Scientist: A tyrosine sits on a helix of the target, among several aspartates, with nanobody side chains gathered around it. The target is an LpdD-like chaperone-like domain-containing protein from Methanosalsum, possibly just one domain of it.

Target sequence: MPSMIKRVGRAKLVLEWKNIGGDNVVVLRGGDEHIGATGFAYYDRSSDRVFTDVIKSPGHRETEIAYDGAKHISYVTKTTTVFIAGIHLDNITKSEIRDIVDISYQMIDDLAAILEERA

Starting nanobody: QVKLEESGGGLVQAGGSLRLSCAASGSTSRIYRTGWFRQAPGKEREFVADILWRFPITYYADSVKGRFTIYRDNYKNTVYLQMNSLKPEDTAVYYCNAFISTINTNYWGQGTQVTVSS

A model of the two together, with the target as the first chain:
């Protein structure tokens, strides 16, 4: 699977993606990896809109990342996207959370640009 | 490559409001985030607020939370900083910053002076 890796403090974030029949499966993982949230987004050509939903474990930033990631990638590629997010670090600080969230959005934005260019 | 122009600075009494604008031009298509930093005389430049260009995500320094609001005009390459309940300690030169993550590069404006009198 093609991948993008970023280090942020003590964390290693890995963004991996696979094309399935023109659609996208994307996985963002780090630390003690798990599946925290799954976003699903579908592009509707008739309305030029993306419909997005998320299934989540309770109460984490991964929900927003999976939702926003699926939505944005589906919008720029005009396809369907599944976005799986799972990041966990023991004793994480507020500063570490902010940096991880920011780097996650950077990785998603960079991937969207790569996929848009190849389309 | 990216050019940033700030405007909206000036003199205001404590408790007052100002709105800063940052207009981006040039090679703007890959800007990841735009935001504001400030520098008071004799102090280091400090972060004020950021907004992402393609996601509804904002960040604020603790010292300005609840008083300042950053937002973007989707039709224009312009980012705004609404500053309310201004205090003398907000006095600084405010710099617009744009970051392009794919080339790890920051662009800076020339700055606009904000002066808050007692």

Numbering is sequential along each chain, with no antibody scheme. That tyrosine is Y105. What evidence do we have about this interface?

Colleague: Every structure and outcome here comes from a computer prediction, not a bench measurement. Each mutant is compared with the parent sequence, the best design up to that point.

Scientist: The first mutant has Y to F at position 32 and R to N at position 54. In CDR1, Y32 lies against the target's Y105, Q106 and D109 and hydrogen-bonds to D102 and the Q106 backbone. In CDR2, R54 touches the target's H72 and forms a salt bridge with D109. What happens?

Colleague: Predicted binding is weaker. F32 keeps the packing without the hydrogen bonds, while N54 still touches H72 but offers D109 only a neutral hydrogen bond. Either loss could be responsible.

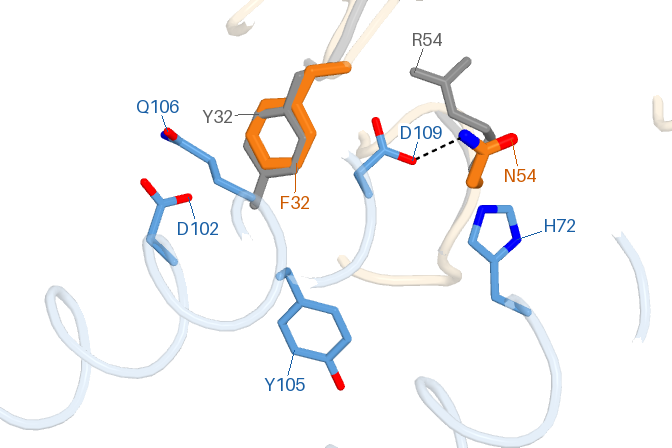
Y to F at position 32 and R to N at position 54, with old side chains gray, new ones orange, and target residues H72, D102, Y105, Q106 and D109 blue. Here and below, any dashes link polar atoms that lie close in one sampled model; the text counts only contacts that most of the models share.

Scientist: What about I to T at position 57, in CDR2, where the isoleucine rests against the target's Y105?

Colleague: That is expected to hurt. Threonine hardly reaches the ring, and the binder's R30 loses its hydrogen bond to the target's D109 backbone. A smaller, more polar side chain probably covers the tyrosine less well.

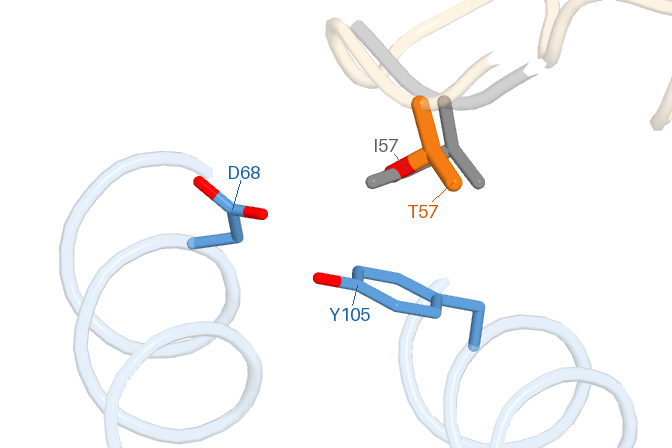
I to T at position 57, with target residues D68 and Y105.

Scientist: And R to K at position 54, the residue touching the target's H72 and D109?

Colleague: Predicted affinity is much lower. Lysine keeps both contacts, and the binder's Y32 gains packing against D102. However, the binder's R30 loses its hold on A113 and the D109 backbone, and its F55 loses contact with D109. Arginine's broad, flat tip may position the loops in a way that charge alone cannot.

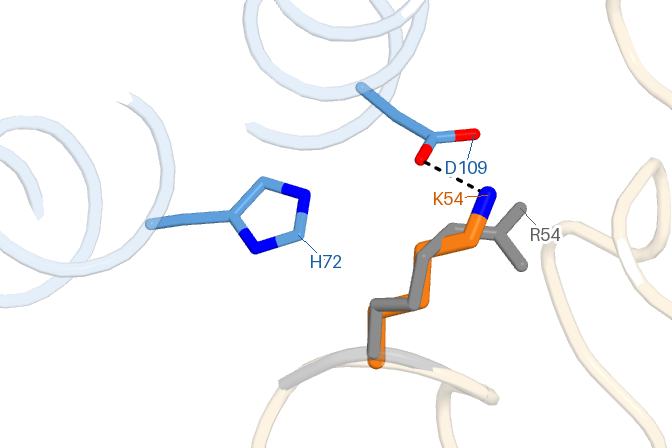
R to K at position 54, with target residues H72 and D109.

Scientist: In CDR1, R30 forms salt bridges with the target's D109 and D110, bonds to the D109 backbone and touches A113. How does R to G at position 30 fare?

Colleague: It is predicted to be very harmful. Glycine makes no stable contact, and the binder's T102 also comes away from D110. The acidic patch probably needs the long, positive partner it has lost.

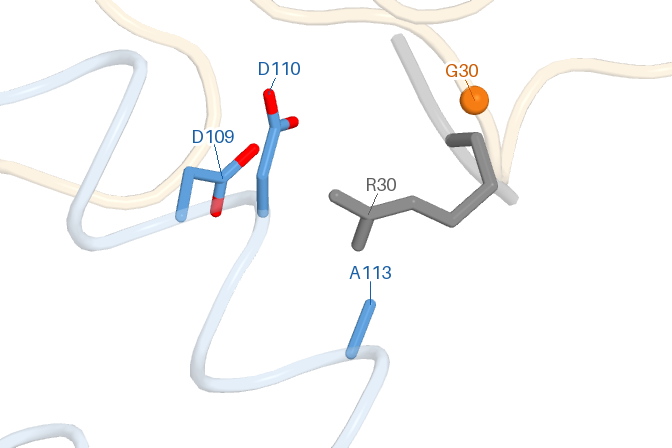
R to G at position 30, with target residues D109, D110 and A113.

Scientist: L52, in CDR2, also leans on the target's Y105. What does L to M at position 52 do?

Colleague: This mutant is predicted to bind far worse. It has no reliable modelled pose, so there are no new contacts to interpret. Perhaps branched leucine fits beside the ring better than flexible methionine.

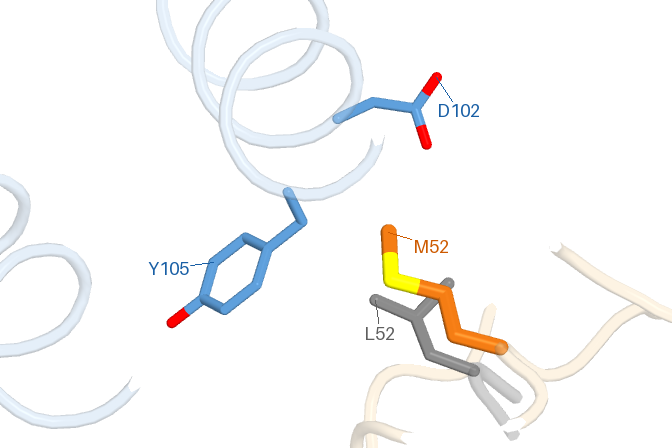
L to M at position 52, with target residues D102 and Y105.

Scientist: Next is R to K at position 33, in CDR1. The arginine forms a salt bridge with the target's D102.

Colleague: This replacement is expected to help, and K33 enters the parent sequence. Lysine makes the same salt bridge, so the contacts don't explain the gain. The same swap is predicted to be very harmful at position 54, a reminder that these residues aren't interchangeable.

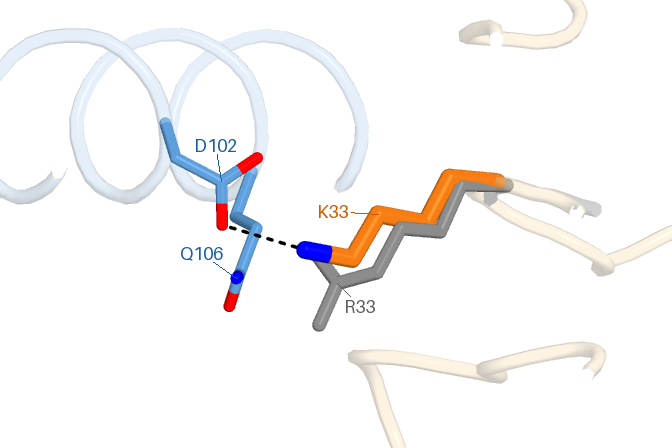
R to K at position 33, with target residues D102 and Q106.

Scientist: In CDR3, T102 sits against the target's D110. What about T to K at position 102?

Colleague: Predicted binding is weaker. Despite its complementary charge, lysine only grazes D110. The binder's S101 loses its hydrogen bond to D110, and R30 loses its bonds to D109. A long, charged side chain may crowd neighbors that already serve these aspartates.

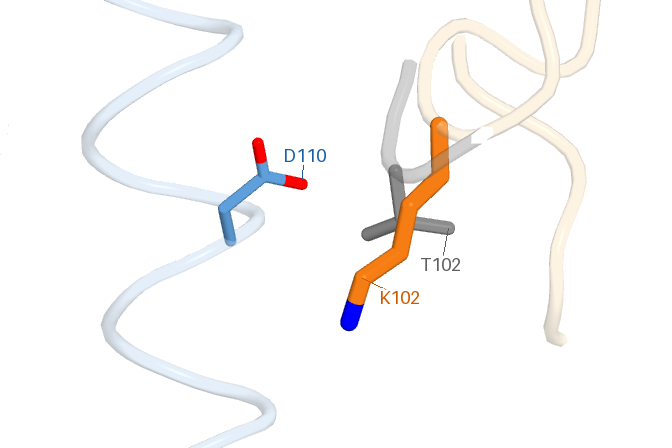
T to K at position 102, with target residue D110.

Scientist: Now take Y to F at position 32 with K to R at position 33. Both parent residues bond to the target's D102, and Y32 also meets Y105, Q106 and D109.

Colleague: The pair is predicted to be harmful. F32 retains its packing but no hydrogen bonds, R33 keeps the salt bridge, and the binder's F47 gains contact with the target's R98. Undoing the favorable lysine replacement could be enough to account for this, so F32's role remains unclear.

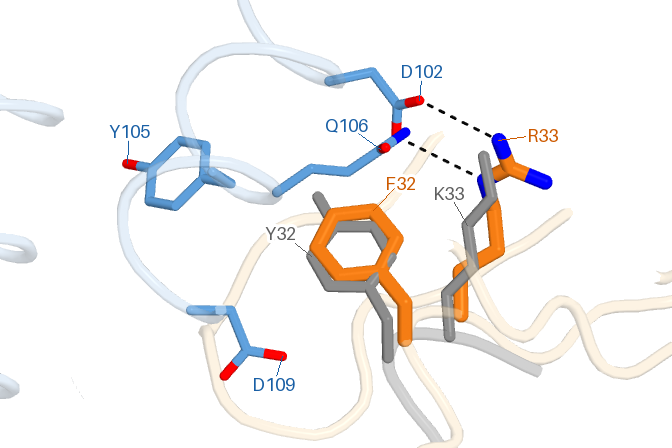
Y to F at position 32 and K to R at position 33, with target residues D102, Y105, Q106 and D109.

Scientist: F55, in CDR2, nestles among the target's D68, H72, Y105, I108 and D109. How does F to W at position 55 turn out?

Colleague: Predicted affinity drops sharply. Tryptophan touches the same residues, but the binder's R30 loses its salt bridge and backbone hydrogen bond to D109. The larger ring may nudge the binder out of alignment.

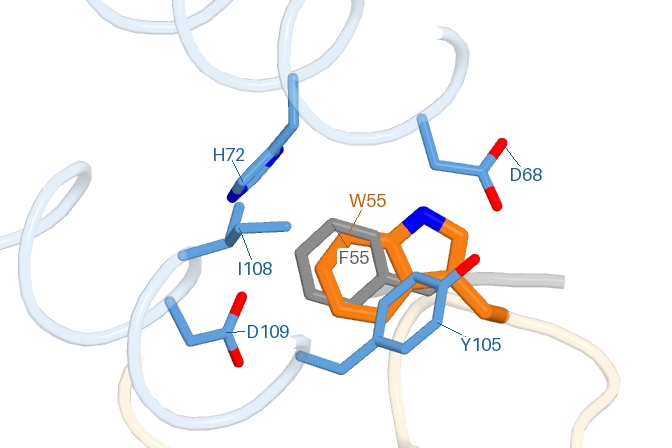
F to W at position 55, with target residues D68, H72, Y105, I108 and D109.

Scientist: What about Y to R at position 32, where the tyrosine bonds to the target's D102 and lies along Y105, Q106 and D109?

Colleague: That is expected to hurt badly, and the prediction settles on no trustworthy arrangement. The nearby aspartates could suit arginine's charge, but it probably cannot substitute for an aromatic ring lying against the helix.

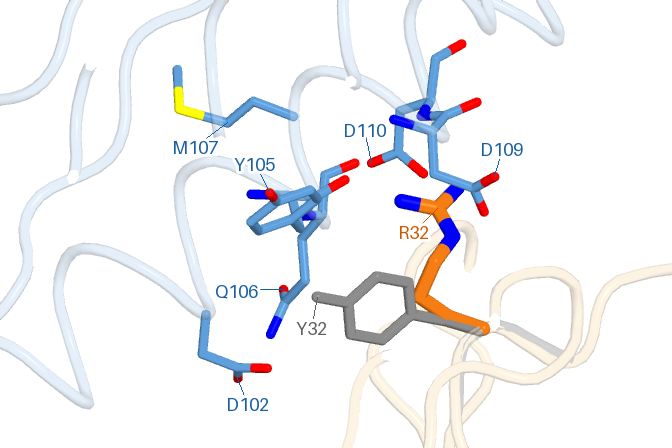
Y to R at position 32, overlaid on the parent's pose, with target residues D102, Y105, Q106, M107, D109 and D110.

Scientist: And F to V at position 55, the ring surrounded by the target's D68, H72, Y105, I108 and D109?

Colleague: The mutant is predicted to bind much worse. The binder shifts, putting V55 against the target's K71, H72 and Y75. Its R54 now meets V76 and E116, and its P56 meets Y75, while R30 loses its bonds to D109 and Y32 its bond to the D102 backbone. Given the tryptophan result, this spot seems to need something of phenylalanine's size.

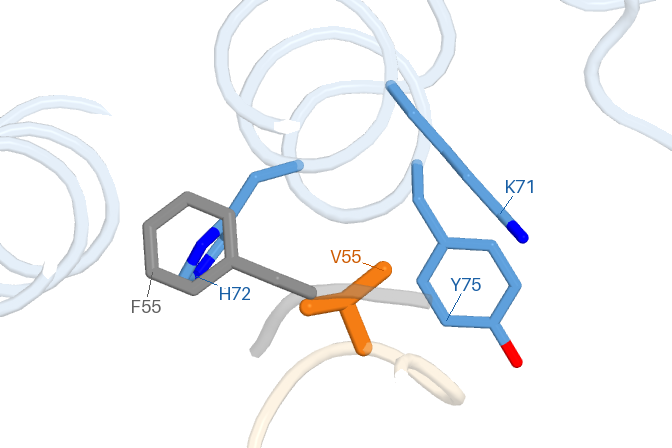
F to V at position 55, with the parent binder overlaid on the mutant's pose and target residues K71, H72 and Y75.

Scientist: Y59, in CDR2, rests against the target's R98. What comes of Y to V at position 59?

Colleague: Predicted affinity is lower. Valine makes almost no contact with R98, probably because it lacks the reach of an aromatic ring.

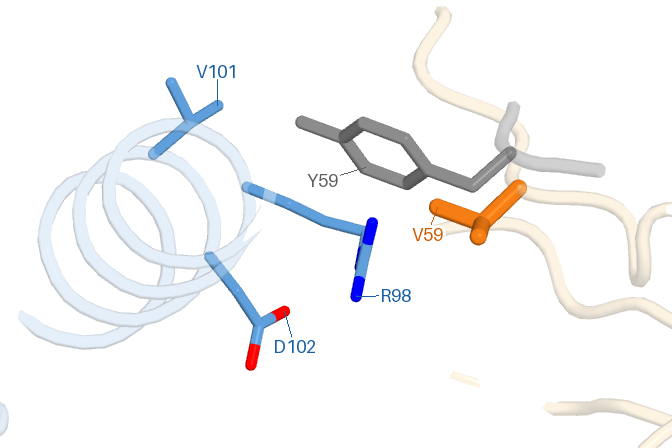
Y to V at position 59, with target residues R98, V101 and D102.

Scientist: How about I to E at position 57, the isoleucine against the target's Y105?

Colleague: Predicted binding is far weaker. Glutamate still touches Y105 and gains a salt bridge with the target's R61, but it also approaches the negatively charged E64. Repulsion and the loss of a nonpolar partner for the ring probably outweigh the new bridge.

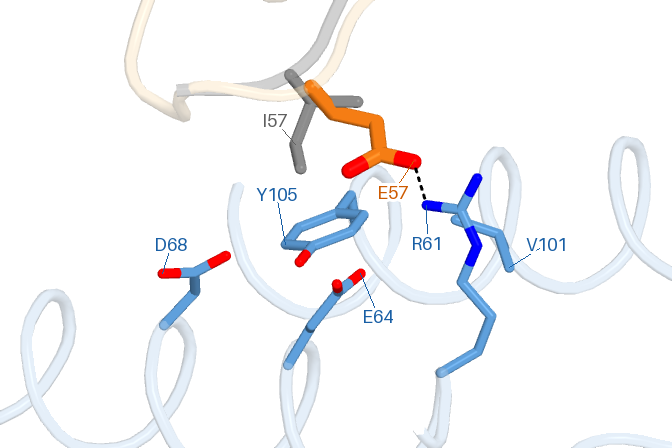
I to E at position 57, with target residues R61, E64, D68, V101 and Y105.

Scientist: And I to L at position 57, at that same contact with Y105?

Colleague: It is predicted to be helpful, so L57 joins K33 in the parent sequence. Leucine touches the same tyrosine, with no new partner to explain the gain. Alongside threonine and glutamate, this suggests a preference for hydrophobic bulk, with leucine's branching perhaps fitting best.

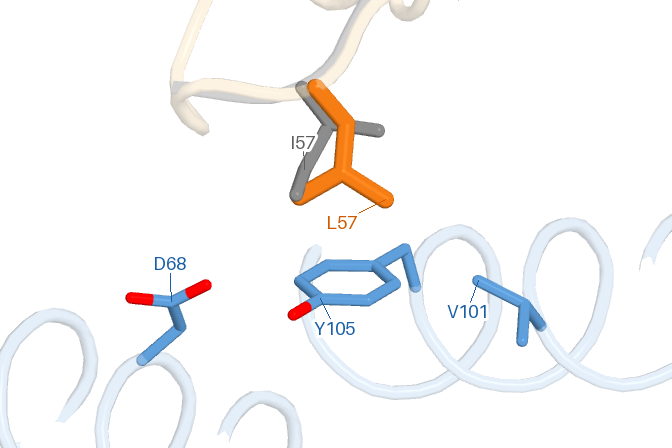
I to L at position 57, with target residues D68, V101 and Y105.

Scientist: Another mutant combines Y to F at position 59 with T to I at position 102. The old residues touch the target's R98 and D110, respectively.

Colleague: Predicted affinity is higher, and both replacements are carried forward. F59 lies against the target's V101 in place of R98, a plausible nonpolar match. I102 keeps the D110 contact and adds a hydrogen bond to it through its own backbone. The binder's R30 also gains a salt bridge with E116. Neither replacement appears alone, so the credit can't be divided.

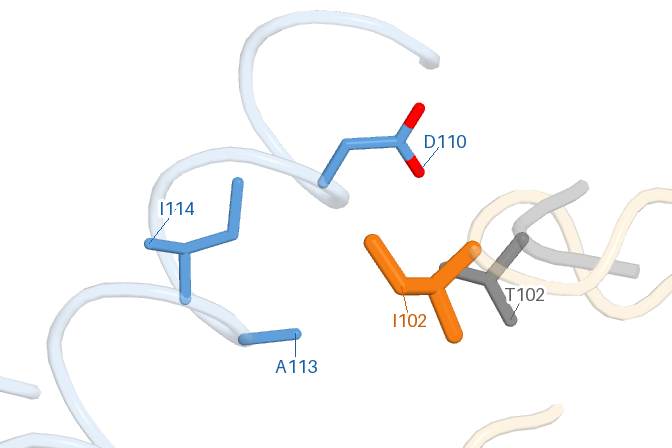
T to I at position 102, with target residues D110, A113 and I114.

Scientist: What does Y to F at position 32 do by itself? The tyrosine still bonds to the target's D102 and Q106 and lies against Y105, Q106 and D109.

Colleague: It is predicted to be harmless, though no improvement, so Y32 stays. Phenylalanine keeps the packing and loses the hydrogen bonds, suggesting that the ring matters more than the hydroxyl. That points toward N54 and R33 as the problems in the earlier pairs, although the parent sequence has since changed.

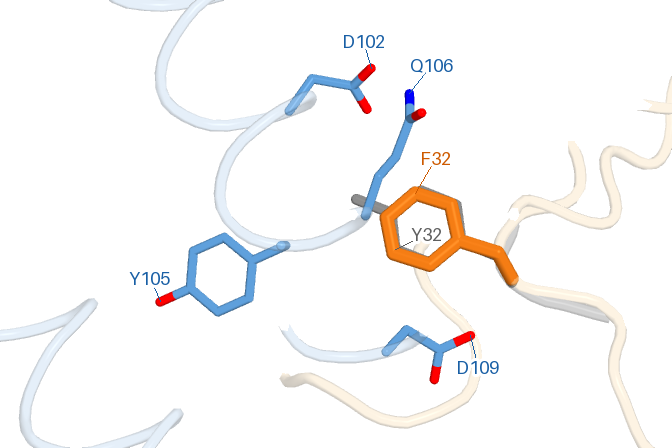
Y to F at position 32, with target residues D102, Y105, Q106 and D109.

Scientist: Which design is best overall?

Colleague: The one with K33, L57, F59 and I102. It is predicted to bind far better than the starting nanobody, and its interface is modelled with confidence.

Final sequence: QVKLEESGGGLVQAGGSLRLSCAASGSTSRIYKTGWFRQAPGKEREFVADILWRFPLTFYADSVKGRFTIYRDNYKNTVYLQMNSLKPEDTAVYYCNAFISIINTNYWGQGTQVTVSS

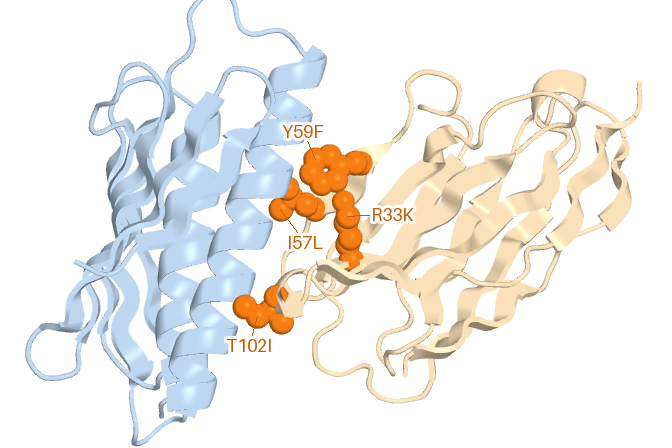
The whole final complex, with the target pale blue, the binder pale orange, and side chains that differ from the start as orange spheres.

Scientist: So what does this target want from a binder?

Colleague: The predictions favor close-fitting nonpolar surfaces around the target's Y105: an aromatic ring at binder position 32, leucines at 52 and 57, and phenylalanine at 55. Around that core, they favor positive side chains facing the target's acids: K33 for D102, R54 for D109, and R30, which in the final model reaches A113 and E116 in place of its original aspartates. F59 against the target's V101 and I102 against D110 are favored as a pair.

They argue against resizing F55, removing R30's side chain, putting methionine at 52 or lysine at 54, and shortening 59 to valine. They also disfavor polar residues at 57 and positive charges at 32 or 102. An opposite charge nearby is not enough, because the side chain apparently has to fit without disturbing its neighbors.